# Mutational analysis of a minibinder against a PilZ domain-containing protein

The target is a PilZ domain-containing protein with the sequence: MMAKSGVIQISIPDRKTLQACYMPAISGGGLFVCTDKKVSLGDEVFVLANLPGQSQKIPLTGKVVWISYKQMGDKPQGFAMQLSGEKGNYYKNEAEKLLAGSMSLDCLSFTM

The starting minibinder has the sequence: SSEEFKIARYNVEFAYEIIKKNPKASKEAKKLAKELKKLVKKADESSVDKIEKISNKLLDLLMNAQQ

All structures and binding outcomes described here are computed predictions, not measurements.

## Helices 1 and 3 at the target surface

Round 1 introduces Asn11→Ser and Met63→Ser into the binder. Asn11, in helix 1, rests on target Trp66 and hydrogen-bonds to the backbone of target Ile67, while Met63, in helix 3, contacts target Met23 and Phe32. With these mutations, predicted binding goes down sharply. No reliable complex emerges, perhaps because serine is too short to make the same contacts. The starting design remains the parent sequence, which is replaced only when a round improves on it.

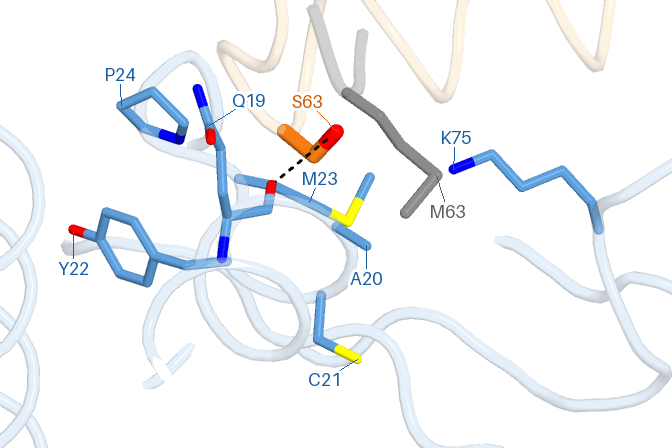
Met63→Ser, with the old side chain in gray, the new one in orange and target residues, including Cys21 and Met23, in blue. Only one of the repeated predictions is pictured each time, with dashes for its possible hydrogen bonds; the discussion ignores those that don't recur across predictions.

Round 2 combines Glu4→Asp and Phe14→Val in helix 1 with Leu62→Ile in helix 3. Glu4 touches target Tyr69, Phe14 target Val65, and Leu62 target Met23 and Trp66. The predicted outcome, relative to the parent sequence, is a large loss. The binder cannot be placed with confidence, so no contacts identify the cause.

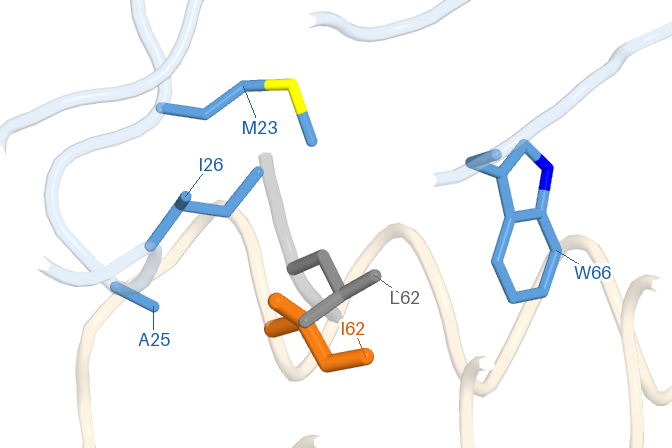
Leu62→Ile beside target Met23, Ala25, Ile26 and Trp66.

Round 3 makes Asp60→Glu in helix 3 and Gln66→Pro in the binder's tail. Asp60 forms a salt bridge with target Lys75, and Gln66 grazes target Gln19. Predicted affinity stands below that of the parent sequence. Glu60 touches the lysine without the salt bridge, and Pro66 has no stable contact. The longer acid may position its charge poorly, although proline could also distort the tail.

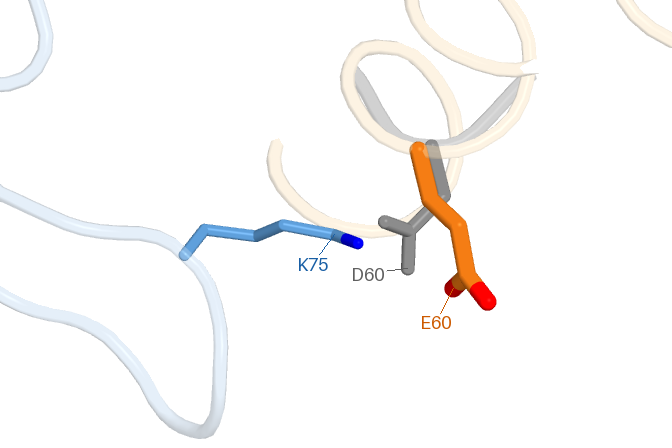
Asp60→Glu beside target Lys75.

Round 4 tests Glu52→Leu and Asn64→Lys in helix 3. Glu52 hydrogen-bonds to target Tyr69, pairs with target Lys70 and touches target Met72, whereas Asn64 has no lasting partner. The modelled interaction is undermined. Leu52 keeps only the methionine contact and Lys64 stays unengaged, which suggests that the polar interactions of Glu52 matter.

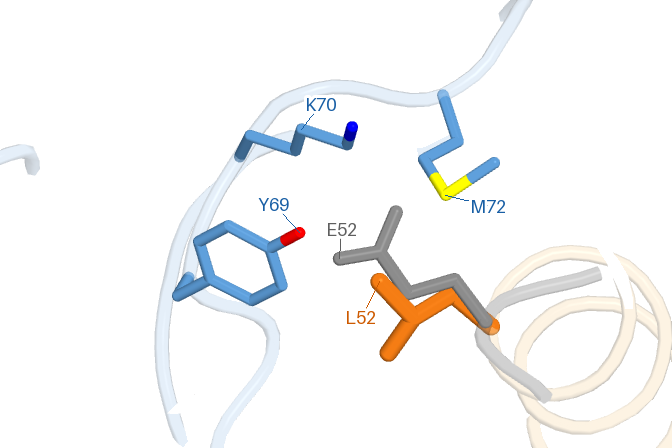
Glu52→Leu with target Tyr69, Lys70 and Met72.

Round 5 brings together Glu4→Asp, Phe14→Leu and, in helix 3, Ser55→Tyr. The original residues lie against target Tyr69, Val65 and Trp66, respectively. This form is predicted to perform far worse than the parent sequence. Its binding mode is unresolved, though one possibility is that tyrosine crowds the target tryptophan.

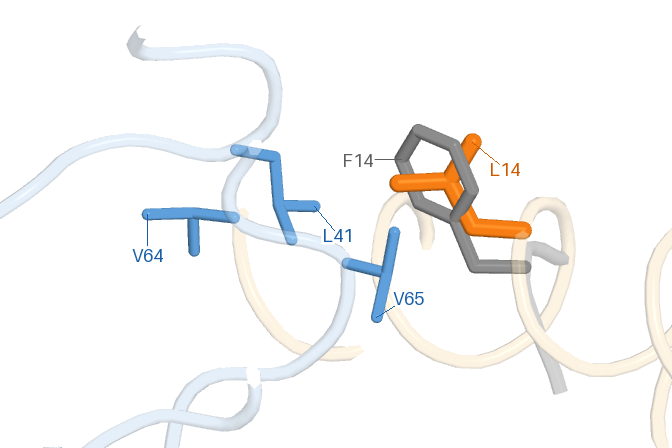
Phe14→Leu near target Leu41, Val64 and Val65.

Round 6 applies Glu4→Asp, Ile7→Val and Leu59→Phe. Glu4 and Ile7 share target Tyr69, Ile7 also reaches target Ile67, and Leu59 meets target Trp66 from helix 3. The interface is expected to become weaker. Phe59 adds a contact with target Phe32, but Val7 loses target Ile67, Asp4 only brushes the tyrosine, and binder Glu52 leaves it. Shortening the helix 1 side chains may cost more than the new ring supplies.

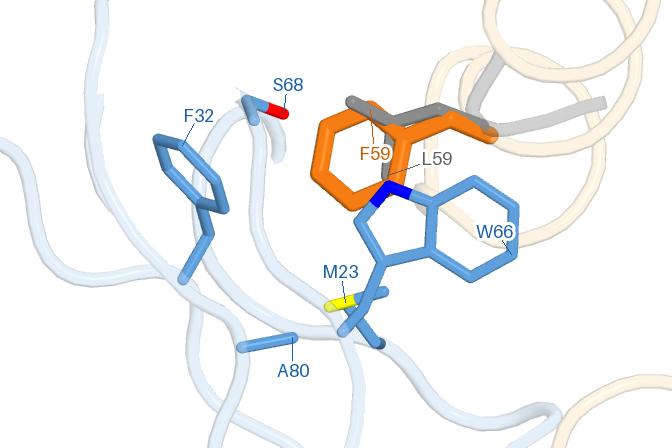
Leu59→Phe near target Met23, Phe32 and Trp66.

Round 7 makes Ile7→Thr, Leu62→Tyr and Gln66→Asp. Ile7 sits against target Ile67 and Tyr69, Leu62 against target Met23 and Trp66, and Gln66 at the edge of target Gln19. Predicted binding goes down steeply. No dependable arrangement is found, possibly because hydroxyl groups suit neither hydrophobic site.

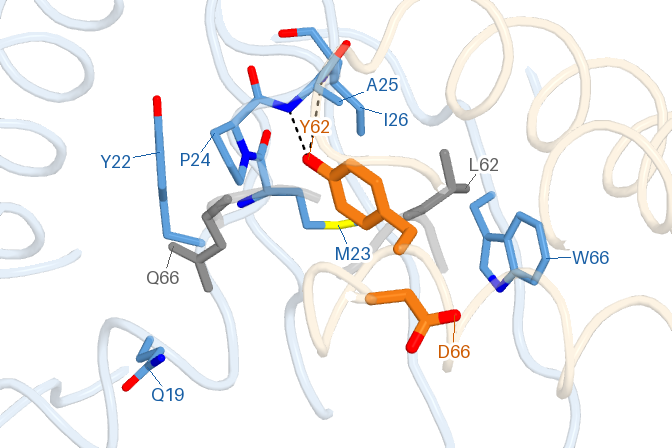
Leu62→Tyr and Gln66→Asp with target Gln19, Met23 and Trp66.

## Around target Trp66 and the adjoining loops

Round 8 introduces Tyr10→Lys, Ser55→Gln and Gln66→Gly. Tyr10, in helix 1, contacts target Leu41, Ser55 contacts target Trp66, and Gln66 grazes target Gln19. The predicted outcome is a gain, and this variant becomes the parent sequence. Lys10 and Gln55 keep the same partners, while Gly66 skims target Pro24. Binder Asn56 gains a hydrogen bond to the backbone of target Met72, and Glu52 loses target Tyr69. Flexible glutamine may fit the tryptophan better than serine does, but the three effects cannot be separated.

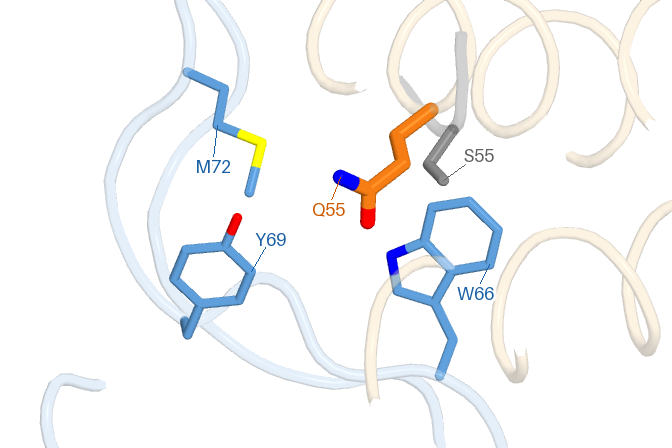
Ser55→Gln with target Trp66, Tyr69 and Met72.

Round 9 alters helix 3 through Glu52→Phe, Leu58→Ile and Asp60→Ser. The two acids form salt bridges with target Lys70 and Lys75, respectively, and Leu58 leans on target Trp66. Computed affinity stands far below that of the parent sequence. Phe52 lies along target Lys70 and Met72, Ile58 retains the tryptophan, and Ser60 scarcely reaches target Lys75. Removing both charge pairs is a plausible cause, even though binder Glu4 now pairs with target Lys70.

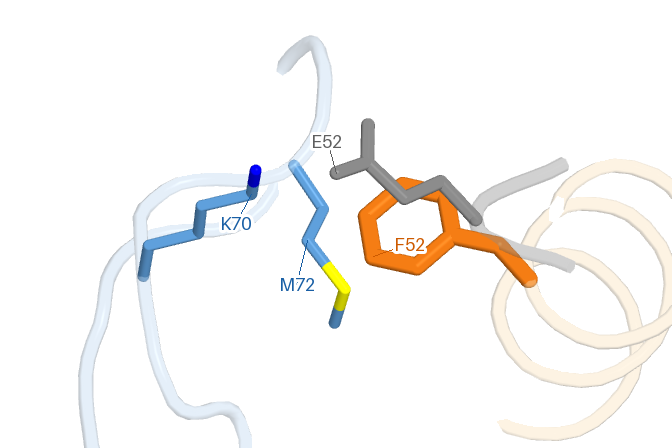
Glu52→Phe beside target Lys70 and Met72.

Round 10 combines Ala15→Met, Glu52→Gln and Asn56→Arg. Ala15, in helix 1, faces target Trp66, Glu52 pairs with target Lys70, and Asn56 engages target Met72 and Lys75. The predicted interaction is severely undermined. Met15 spreads across target Ile26, Val65 and Trp66, Gln52 trades the salt bridge for a hydrogen bond to target Tyr69, and Arg56 makes little contact. Binder Leu62 loses both its partners, suggesting that methionine pushes it away.

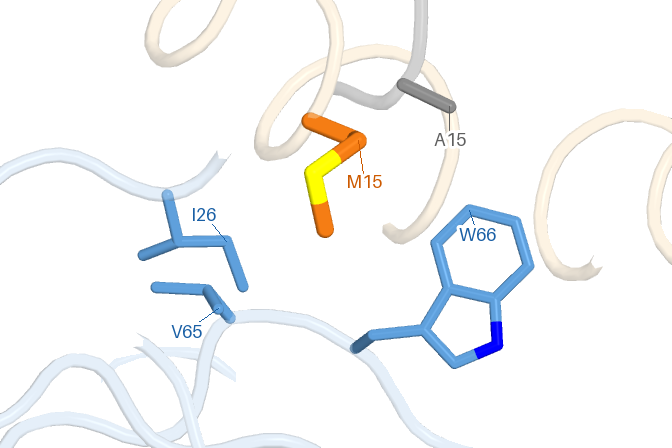
Ala15→Met with target Ile26, Val65 and Trp66.

Round 11 tests Ile7→Phe and Leu59→Ile. Ile7 contacts target Ile67 and Tyr69, and Leu59 contacts target Trp66 and Lys75. This form is predicted to perform much worse than the parent sequence. Phe7 keeps both partners and Ile59 only the tryptophan, while binder Ala15, Leu62 and Met63 lose hydrophobic contacts. Added bulk or altered branching may shift how the helices sit.

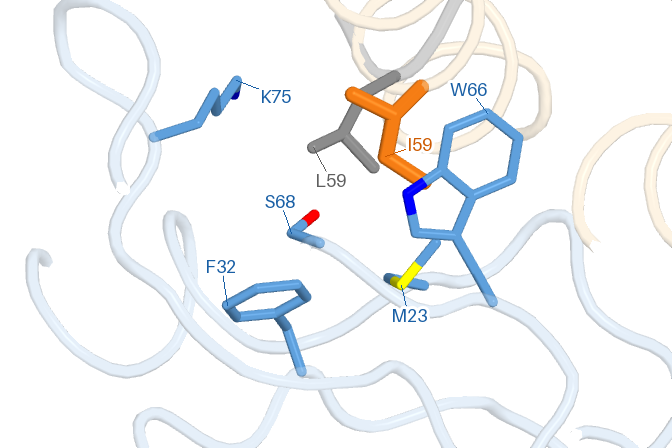
Leu59→Ile near target Phe32, Trp66 and Lys75.

Round 12 makes Glu4→Arg, Asn22→Phe and Ala65→Gly. Glu4 touches target Tyr69, and the binder loop residues Asn22 and Ala65 lightly brush target Ala25. The interface is expected to become much weaker. Phe22 covers target Ala25, Ile26 and Ser27, but Gly65 has no steady partner and Arg4 approaches target Lys70. Repulsion between these positive charges may outweigh the added packing.

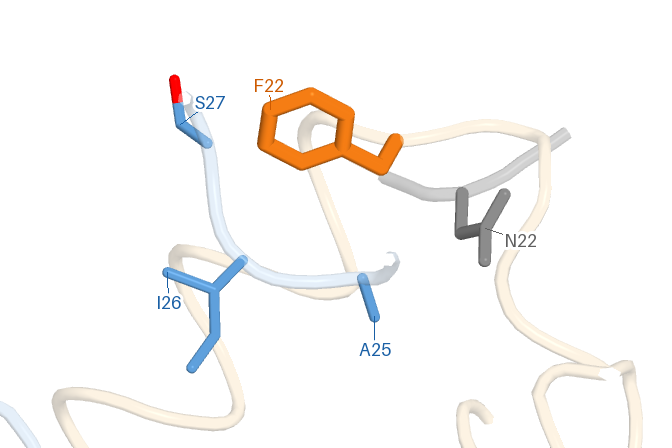
Asn22→Phe with target Ala25, Ile26 and Ser27.

## The hydrophobic face and its rim

Round 13 introduces Phe14→Pro, Glu52→Trp and Leu62→Phe. Phe14 meets target Val65, Glu52 target Lys70 and Met72, and Leu62 target Met23 and Trp66. Predicted binding goes down. Pro14 touches target Leu41 instead, Trp52 keeps only target Met72, and Phe62 adds packing and a backbone hydrogen bond with target Ala25. The missing salt bridge at position 52 and a proline within a helix probably offset these additions.

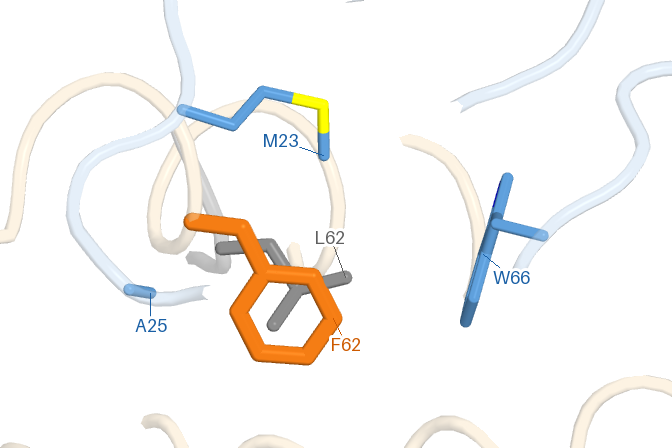
Leu62→Phe with target Met23, Ala25 and Trp66.

Round 14 applies Gln55→Phe, Leu59→Tyr and Met63→Trp along helix 3. Gln55 and Leu59 border target Trp66, Leu59 also touches target Lys75, and Met63 reaches target Met23 and Phe32. The computed outcome is a heavy loss against the parent sequence. No trustworthy complex results, and three aromatic rings may simply overfill this face.

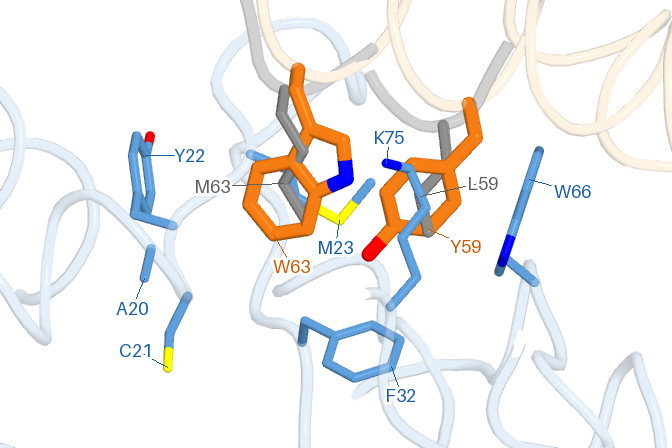
Met63→Trp and Leu59→Tyr near target Met23, Phe32, Trp66 and Lys75.

Round 15 combines Phe14→Tyr, Ala15→Ile and Leu58→Phe. Phe14 lies on target Val65, and the other two on target Trp66. Predicted affinity stands far below that of the parent sequence. All three retain their partners, and Tyr14 adds target Leu41 and Gly42. However, binder Lys10 loses that leucine and Leu62 loses the tryptophan, so the larger residues appear to displace their neighbours.

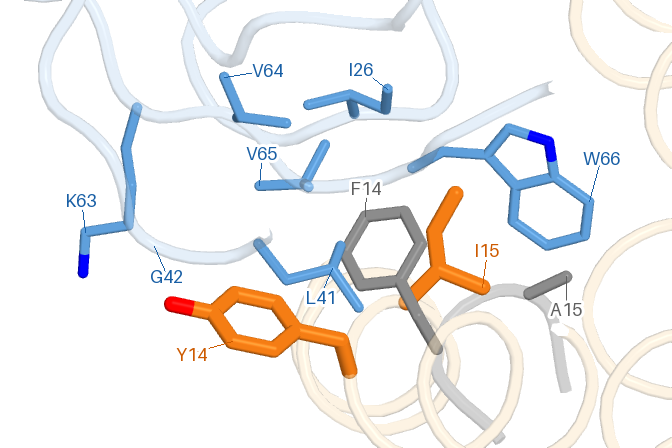
Phe14→Tyr and Ala15→Ile with target Leu41, Gly42, Val65 and Trp66.

Round 16 tests Asn11→Thr and Leu62→Gln. Both original residues touch target Trp66, with Asn11 also bonding to the backbone of target Ile67 and Leu62 contacting target Met23. The modelled interaction is greatly undermined. The binder's placement is uncertain, but threonine may fall short of the backbone, and glutamine may be too polar for its site.

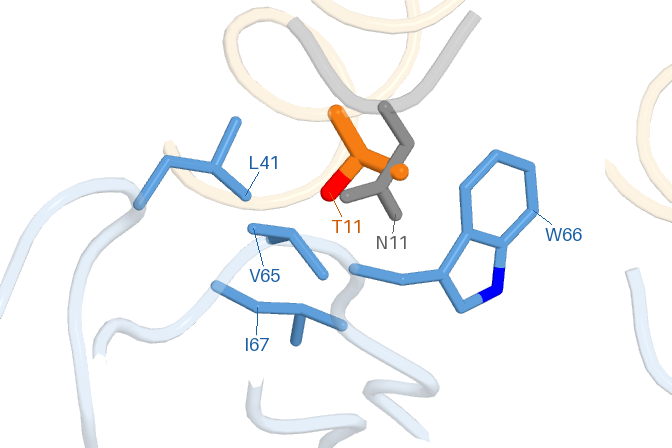
Asn11→Thr near target Val65, Trp66 and Ile67.

Round 17 makes Glu52→Ile, Leu62→Phe and Gln67→Trp. Glu52 engages target Lys70 and Met72, Leu62 target Met23 and Trp66, and the binder's terminal Gln67 target Met103. This form is predicted to perform far worse than the parent sequence. Ile52 moves to target Tyr69, Phe62 holds only target Trp66, and Trp67 settles on target Ala25. As in round 13, the salt bridge disappears and binder Ala15 loses target Trp66, and either change could contribute.

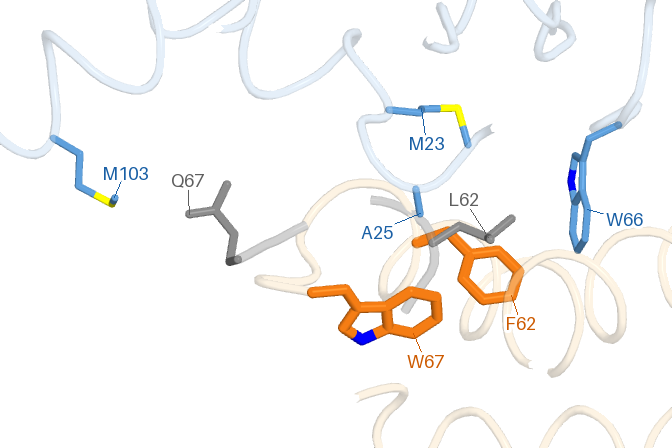
Leu62→Phe and Gln67→Trp with target Met23, Ala25, Trp66 and Met103.

Round 18 pairs Phe14→Val with Asn56→Ile. Phe14 contacts target Val65, while Asn56 bonds to the backbone of target Met72 and touches target Lys75. The interface is expected to become stronger, and both mutations are kept. Val14 retains target Val65, now joined by binder Ile18, and Ile56 lies against target Met72 and Gly73. This nonpolar packing may compensate for Asp60 losing its salt bridge and Met63 losing target Phe32. Val14 also features in the large loss of round 2, so its own contribution remains unknown.

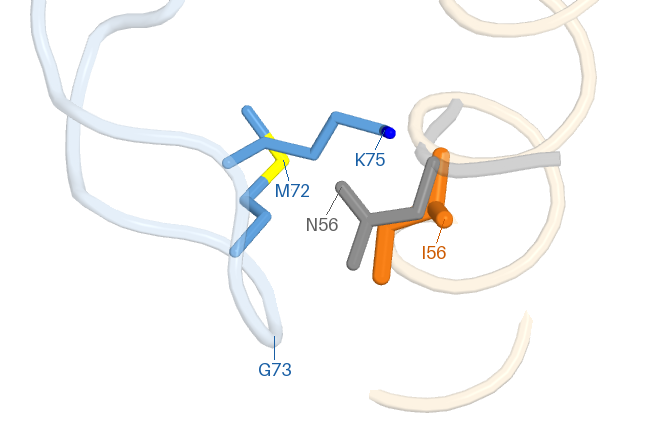
Asn56→Ile with target Met72, Gly73 and Lys75.

## The interface as a whole

The best design carries Tyr10→Lys, Phe14→Val, Ser55→Gln, Asn56→Ile and Gln66→Gly. It is predicted to bind far better than the starting design, with a confidently modelled interface.

Its sequence is: SSEEFKIARKNVEVAYEIIKKNPKASKEAKKLAKELKKLVKKADESSVDKIEKIQIKLLDLLMNAGQ

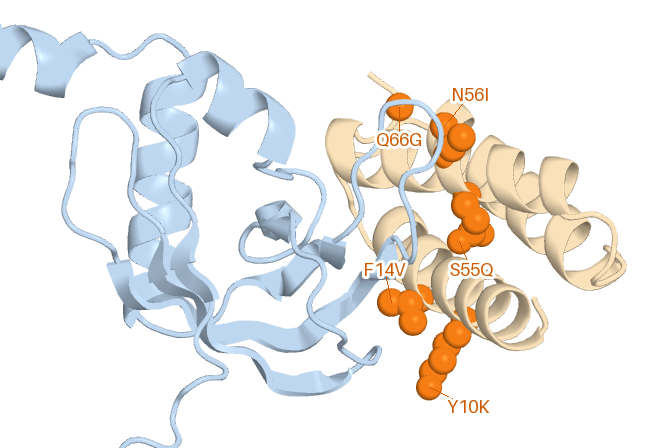
The final complex, with the target in pale blue, the binder in pale orange and the side chains that differ from the start as orange spheres.

Because every round changes several residues, the preferences of individual positions are inferences. The predictions favor a binder that surrounds target Trp66 with closely fitting side chains: a small Ala15, a flexible Gln55, leucines at 58, 59 and 62, and Asn11, which also hydrogen-bonds to the backbone of target Ile67. Around this centre they favor moderately sized nonpolar residues, with Ile7 on target Ile67 and Tyr69, Val14 and Ile18 on target Val65, Ile56 on target Met72 and Gly73, and Met63 on target Met23. At the rim they favor Glu52 opposite target Lys70, whereas the salt bridge from Asp60 appears dispensable.

The predictions disfavor variants that shorten Asn11, enlarge Ala15, place aromatic rings at binder positions 55, 58, 59 or 62, remove the acid at 52, or put a positive charge at 4. Even exchanging leucine for isoleucine around target Trp66 occurs only in variants predicted to be much weaker, which suggests that this target rewards a close match in shape more than added hydrophobic bulk.